# Designing a minibinder for ADP-ribosylation/crystallin J1

Target, ADP-ribosylation/crystallin J1: MAGTAFGRLTSPPMTERRTESGTTTLWRPTGPEELALVEASGWTAWPPRLPEQPIFYPVLNEDYAVRIARDWNVPASGSGHVTRFEADTAFLARYPVRRAGGETILELWVPAEELTEFNRHIVGRIEVVREFHAPA

Starting binder: QISKEKREKIKKIVERLLKALKKDKKHNGQLLKLLKSFLSGFSKGSEEEADEPFSPFRQFLDDNPNSKIAPDFRELFKVYYE

The site combines a helix bearing target Tyr64, Ile68, Trp72 and Asn73 with nearby aromatic groups (target Tyr57 and Trp109) and charges (target Arg28, Arg49 and Glu107). The 82-residue binder lays helix 3 across this surface, flanked by helices 2 and 4.

All structures and binding outcomes here are computed predictions, not measurements. Each step modifies the working design, the best so far. Residues belong to the binder unless marked as the target's.

## Step 1: P56F+R58L+R74K

In helix 3, Pro56 touches target Trp72, while Arg58 meets target Tyr57 and Trp109 and forms a salt bridge with target Glu107. Helix 4's Arg74 touches target Glu52. What does replacing them do?

Computed binding goes down sharply, and no reliable complex emerges. Leucine cannot keep the salt bridge, a plausible cause, though bulky Phe56 may contribute.

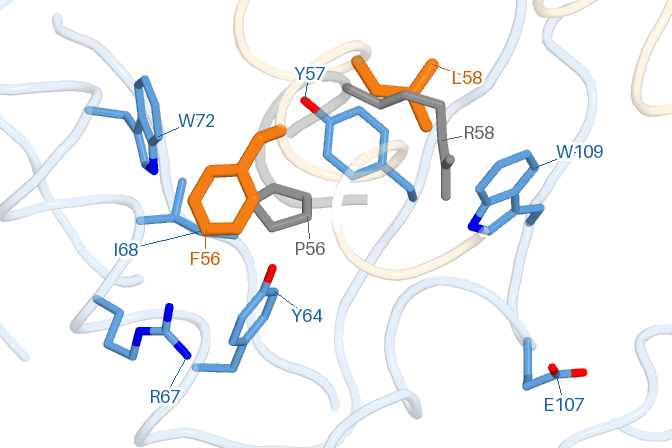
R58L and P56F near target Tyr57, Trp72 and Glu107, with old side chains gray, new ones orange and target residues blue. The close-ups each come from a single predicted structure, whose polar contacts are dashed; the text follows the consensus of the predictions, so the two can differ.

## Step 2: E52D+R58L+D63R

Glu52 pairs with target Arg98, Arg58 with target Glu107, and Asp63 hydrogen-bonds to target Asn73. How does rearranging helix 3's charges fare?

The variant badly underperforms in silico. Its placement is uncertain, so the shortened acid, lost arginine and reversed charge all remain suspects.

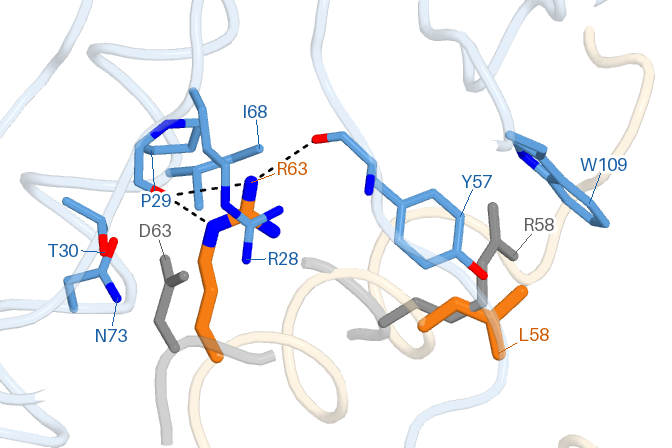
D63R and R58L with target Arg28, Tyr57 and Asn73.

## Step 3: D63N+N64E+R74I

Asp63 lies near target Glu34 and, like loop residue Asn64, hydrogen-bonds to target Asn73. Arg74 touches target Glu52. What if the acid moves along one position and Arg74 becomes isoleucine?

Computed binding goes up, and all three substitutions enter the working design. Asn63 hydrogen-bonds to target Asn73 and the backbone of target Pro29, Glu64 bonds to target Asn73 and Ser77, and Ile74 has no lasting contact. Relief of repulsion from target Glu34 probably contributes, along with the added bonds.

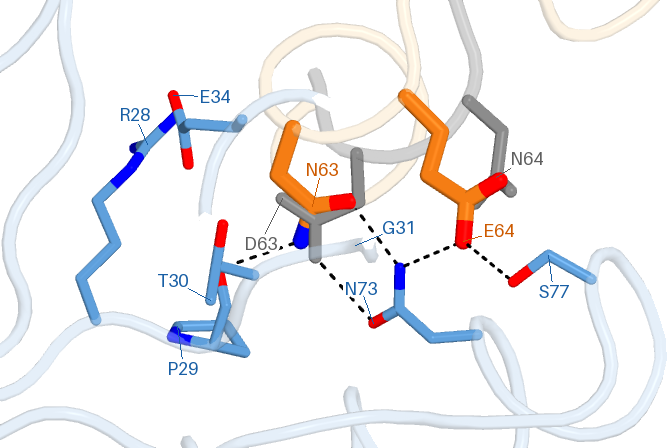
D63N and N64E with target Pro29, Glu34, Asn73 and Ser77.

## Step 4: L31H+R58V+Y81P

Leu31 in helix 2 rests against target Trp72, Arg58 against target Tyr57, and Tyr81 in helix 4 against target Trp109. Can these rings take different partners?

The set is predicted to be very harmful, leaving no dependable binding arrangement. Valine cannot pair with target Glu107, and proline may distort the end of helix 4.

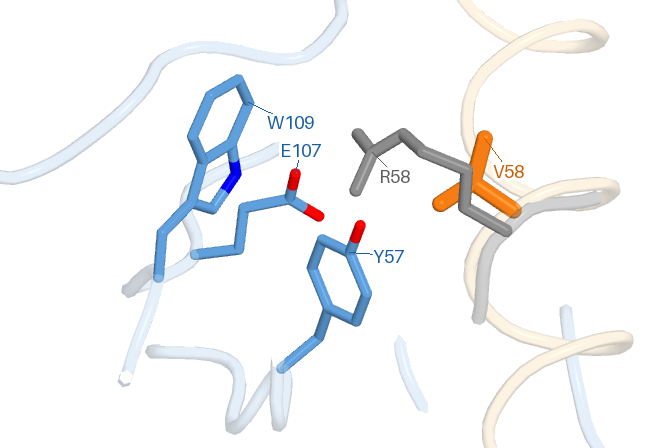
R58V with target Tyr57, Glu107 and Trp109.

## Step 5: D51T+R58K+D62L

Asp51 forms a salt bridge with target Arg99, Arg58 with target Glu107, and Asp62 with target Arg28 and Arg49. What happens when only position 58 stays charged?

Predicted affinity falls steeply, and the binder cannot be placed reliably. Removing the acids likely leaves the target's arginines unpaired, so lysine's own effect is unknown.

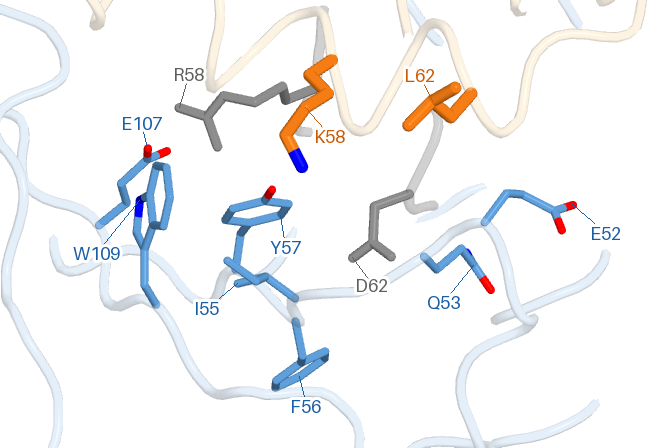
D62L and R58K laid onto the earlier pose, with target Gln53, Tyr57 and Glu107.

## Step 6: E49L+A50E+E64L

Early in helix 3, Glu49 has no regular partner and Ala50 grazes target Arg99. Glu64 hydrogen-bonds to target Asn73 and Ser77. How do substitutions at these edges fare?

They are expected to reduce affinity greatly, and no clear complex forms. Leucine's inability to make Glu64's hydrogen bonds is one possible reason.

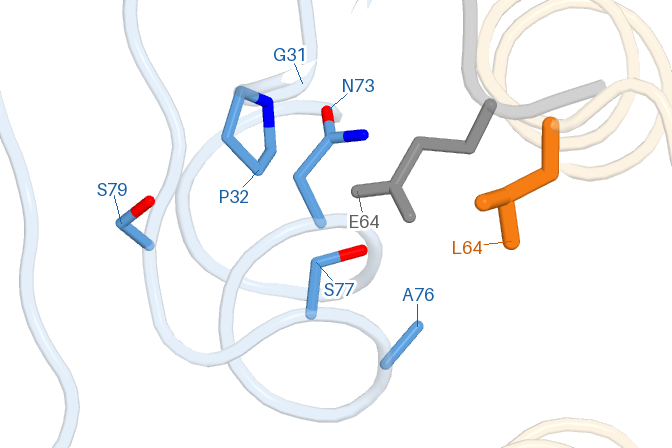
E64L with target Gly31, Asn73 and Ser77.

## Step 7: E49D+F57L+R58A

Glu49 sits clear of the target, Phe57 touches target Trp72, and Arg58 engages target Tyr57, Glu107 and Trp109. What follows from shrinking all three?

The result is inferior by the score. Leu57 still reaches target Trp72, but Ala58 retains only a contact with target Tyr57. Its missing hydrogen bond and salt bridge probably account for some of the decline.

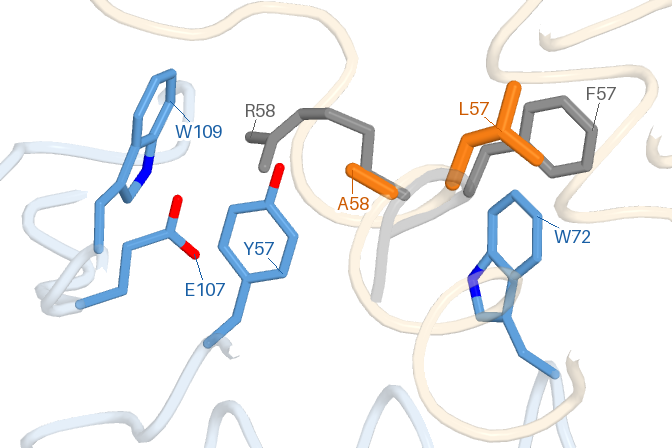
R58A and F57L with target Tyr57, Trp72 and Glu107.

## Step 8: E49Q+F60N+E64Q

Phe60 in helix 3 covers target Trp72, Asn73 and Ala76, Glu64 bonds to target Asn73 and Ser77, and Glu49 is free. Do amides suit these positions?

Computed binding drops a long way. Asn60 touches only target Trp72, and Gln64 keeps only the bond to target Ser77. A small polar group seems a poor cover for this helix face, although the lost charges could also matter.

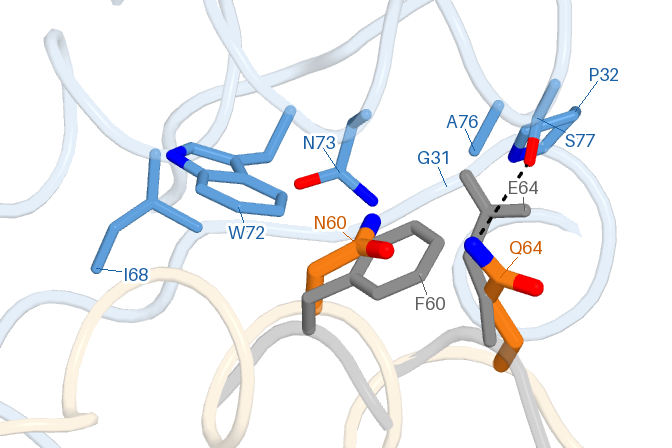
E64Q and F60N with target Trp72, Asn73, Ala76 and Ser77.

## Step 9: S55A+P56T+A70G

Within helix 3, Ser55 hydrogen-bonds to target Tyr64 and Glu107, and Pro56 touches target Trp72. Ala70 in helix 4 has no partner. What comes of exchanging these small residues?

The variant outperforms the working design in silico and replaces it. Ala55 gives up those bonds but stays against target Ala100, Thr56 reaches target Ile68 as well as Trp72, and Gly70 brushes target Glu52. Adding alanine and removing proline may steady helix 3, though no substitution can be credited alone.

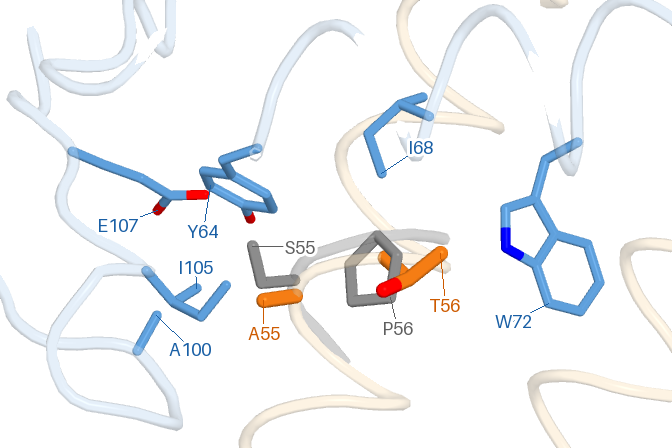
S55A and P56T with target Tyr64, Ile68, Trp72 and Ala100.

## Step 10: E52D+R58S+Y81F

Glu52 now lies against target Ile105, Arg58 still pairs with target Glu107, and Tyr81 meets target Trp109. Can each be trimmed?

Trimming is predicted to be severely harmful, with no trustworthy complex to inspect. Loss of the Arg58 salt bridge is again a reasonable suspect.

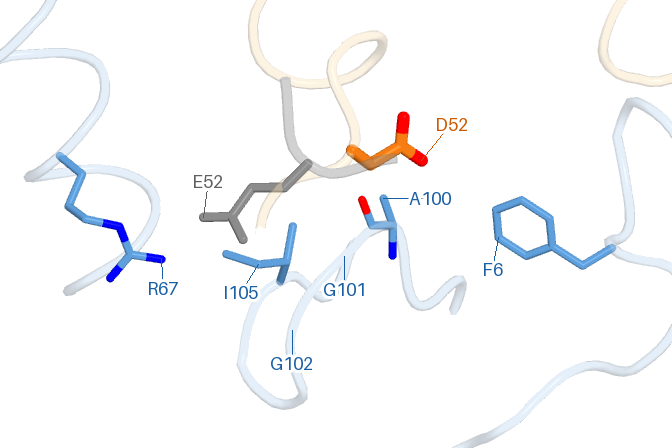
E52D laid onto the earlier pose, with target Arg67 and Ile105.

## Step 11: Q1S+F73Y+E82S

Terminal Gln1 and Glu82 have no stable target contacts, and Phe73 in helix 4 skims target Glu52 and Tyr57. What do three hydroxyl-bearing replacements do?

They are predicted to be harmless but offer no clear gain, so the working design stays. Tyr73 makes the same faint contacts and both serines remain free, which probably explains the tolerance.

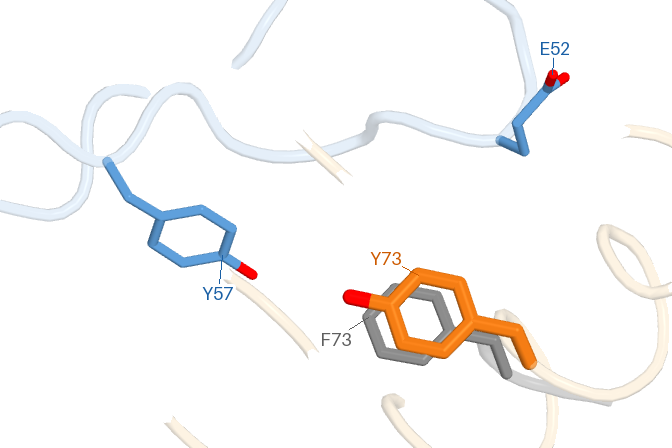
F73Y with target Glu52 and Tyr57.

## Step 12: K6Y+L34F+Y81W

Lys6 in helix 1 is off the interface, Leu34 in helix 2 touches target Trp72, and Tyr81 touches target Trp109. How do larger rings perform?

By the score, they are far inferior. Tyr6 remains free and Phe34 keeps its partner, but Trp81 loses target Trp109, while Gln30 and Lys33 no longer lie against target Trp72. The extra bulk may shift the binder.

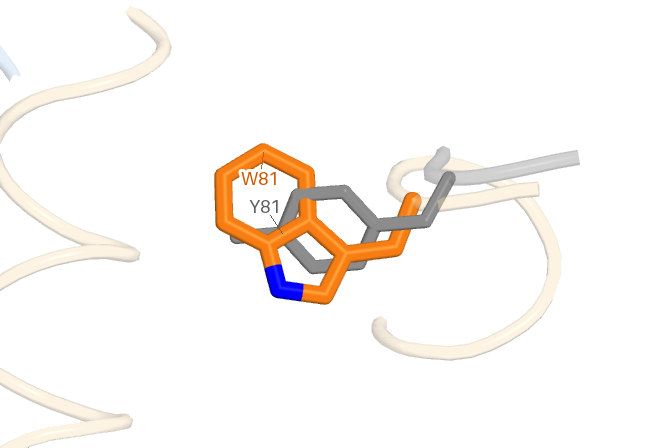
Y81W with the old binder laid onto the new pose and no target residue near enough to draw.

## Step 13: R58V+S67G+F73S

Arg58 engages target Tyr57 and Glu107, while Ser67 and Phe73 in helix 4 lightly touch target Glu52. What is the effect of smaller side chains here?

A large loss of affinity is expected. Val58 still meets target Tyr57 but lacks the salt bridge, and Gly67 and Ser73 lose contact. Besides the missing charge pair, a less stable helix 4 may contribute.

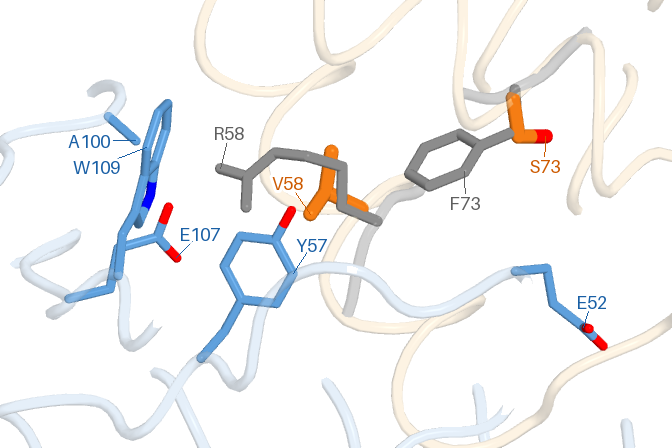
R58V and F73S with target Glu52, Tyr57 and Glu107.

## Step 14: Q30F+F77M+E82A

Gln30 in helix 2 hydrogen-bonds to the backbone of target Asp71 and Trp72. Phe77 in helix 4 nestles against target Ile55, Tyr57 and Trp109, and Glu82 is free. How do these nonpolar replacements compare?

They underperform in silico. Phe30 touches target Asp71 and Trp72 without those bonds, Met77 meets target Phe6 instead of its former partners, and Ala82 stays free. Either interface change could be responsible.

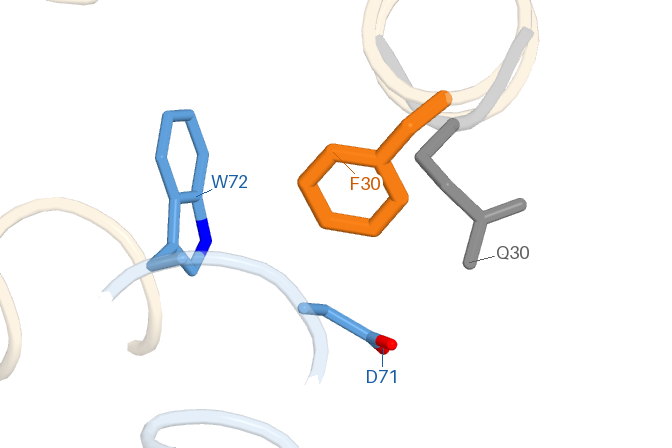
Q30F with target Asp71 and Trp72, the old binder laid onto the new pose.

## Step 15: E48R+F73L+E82R

Glu48 in helix 3 grazes target Gly101 and Gly102, Phe73 skims target Glu52 and Tyr57, and Glu82 has no partner. Do such peripheral positions matter?

Computed binding goes down markedly. None of the new residues holds a target contact, and Gln30 loses target Ala76. These small contact changes do not explain so large a drop.

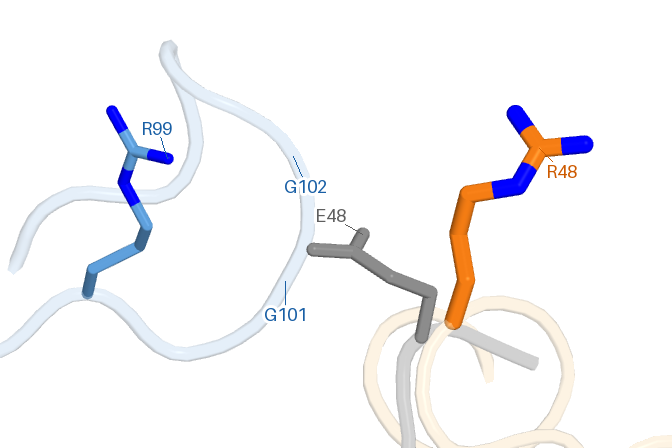
E48R with target Arg99, Gly101 and Gly102.

## Step 16: E48L+I74V+E82Y

Glu48 brushes target Gly101 and Gly102, Ile74 now rests on target Glu52 and Pro54, and Glu82 is free. What if both acids become more hydrophobic and Ile74 shrinks?

The combination is expected to reduce affinity substantially. Leu48 settles against both glycines and Tyr82 grazes target Pro54, but Val74 disengages, and Lys33 and Thr56 lose target Trp72. Gains at the rim may come at the center's expense.

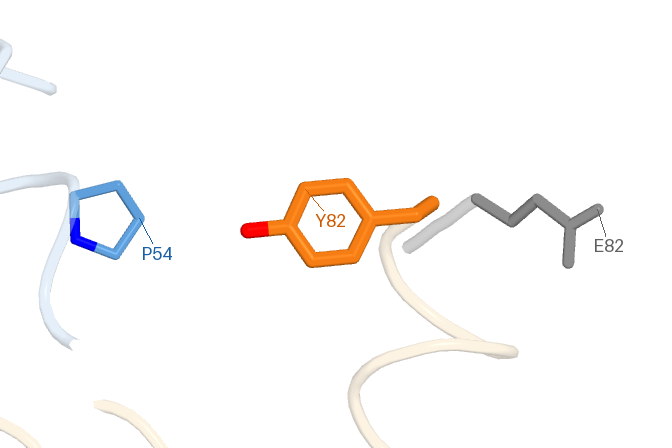
E82Y with target Pro54, the old binder laid onto the new pose.

## Step 17: Q59K+F60W+E82K

Gln59 in helix 3 hydrogen-bonds to target Glu107 and the backbone of target Tyr57. Phe60 covers target Trp72, Asn73 and Ala76, and Glu82 is unengaged. What do two lysines and a tryptophan bring?

This design is much inferior by the score. Lys59 gains a salt bridge to target Glu107 but loses the backbone bond, Trp60 loses target Asn73, and Lys82 is free. The new pairing may not repay the cost of burying a charge.

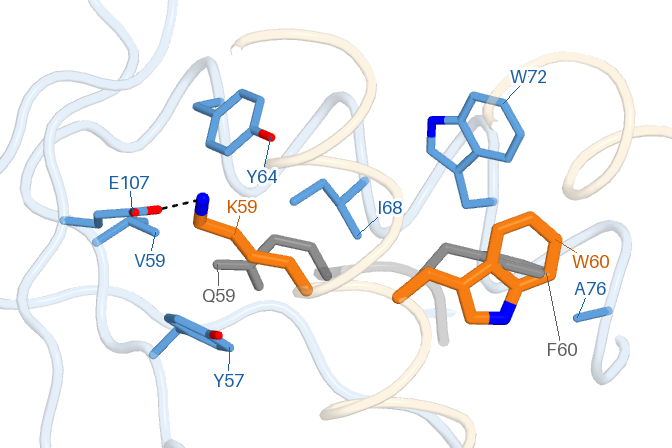
Q59K and F60W with target Tyr57, Trp72 and Glu107.

## Step 18: E48H+N63L+Y81S

Glu48 skims target Gly101 and Gly102, Asn63 hydrogen-bonds to target Pro29 and Asn73, and Tyr81 meets target Trp109. How does this exchange turn out?

It is predicted to be strongly harmful. His48 grazes target Gly102 and Ser81 still touches target Trp109. Leu63 lies against target Pro29 and Thr30 without either hydrogen bond, a likely source of the loss.

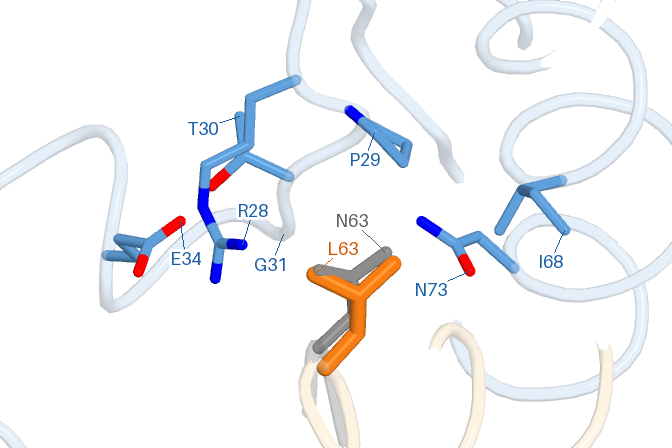
N63L with target Pro29, Thr30 and Asn73.

## What this target wants

The best design comes from step 9, carries S55A+P56T+D63N+N64E+A70G+R74I, and far outperforms the start in silico.

Final binder: QISKEKREKIKKIVERLLKALKKDKKHNGQLLKLLKSFLSGFSKGSEEEADEPFATFRQFLDNEPNSKIGPDFIELFKVYYE

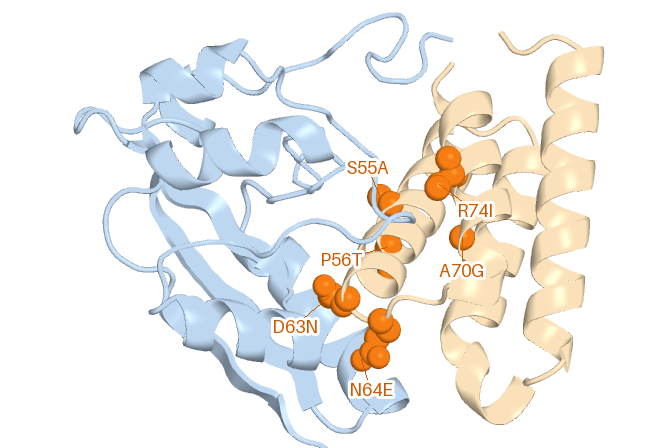
The final complex, with the target pale blue, the binder pale orange and side chains that differ from the start as orange spheres.

The predictions favor a polar core on helix 3: Arg58 and Gln59 facing target Tyr57 and Glu107, Asp62 pairing with target Arg28 and Arg49, and neutral Asn63 bonding to target Pro29 and Asn73. Glu64 extends this network to target Ser77.

They also favor close cover of the target's rings. Thr56 and Phe60, with Gln30, Lys33 and Leu34, surround target Trp72, while Phe77 and Tyr81 meet target Trp109. Small Ala55 fits against target Ala100.

Every variant lacking Arg58 has lower computed binding, though each also carries other substitutions. With the same caution, the predictions argue against hydrophobic replacements at positions 30 and 62 to 64, larger rings at 60 and 81, and trading central hydrogen bonds for additional contacts.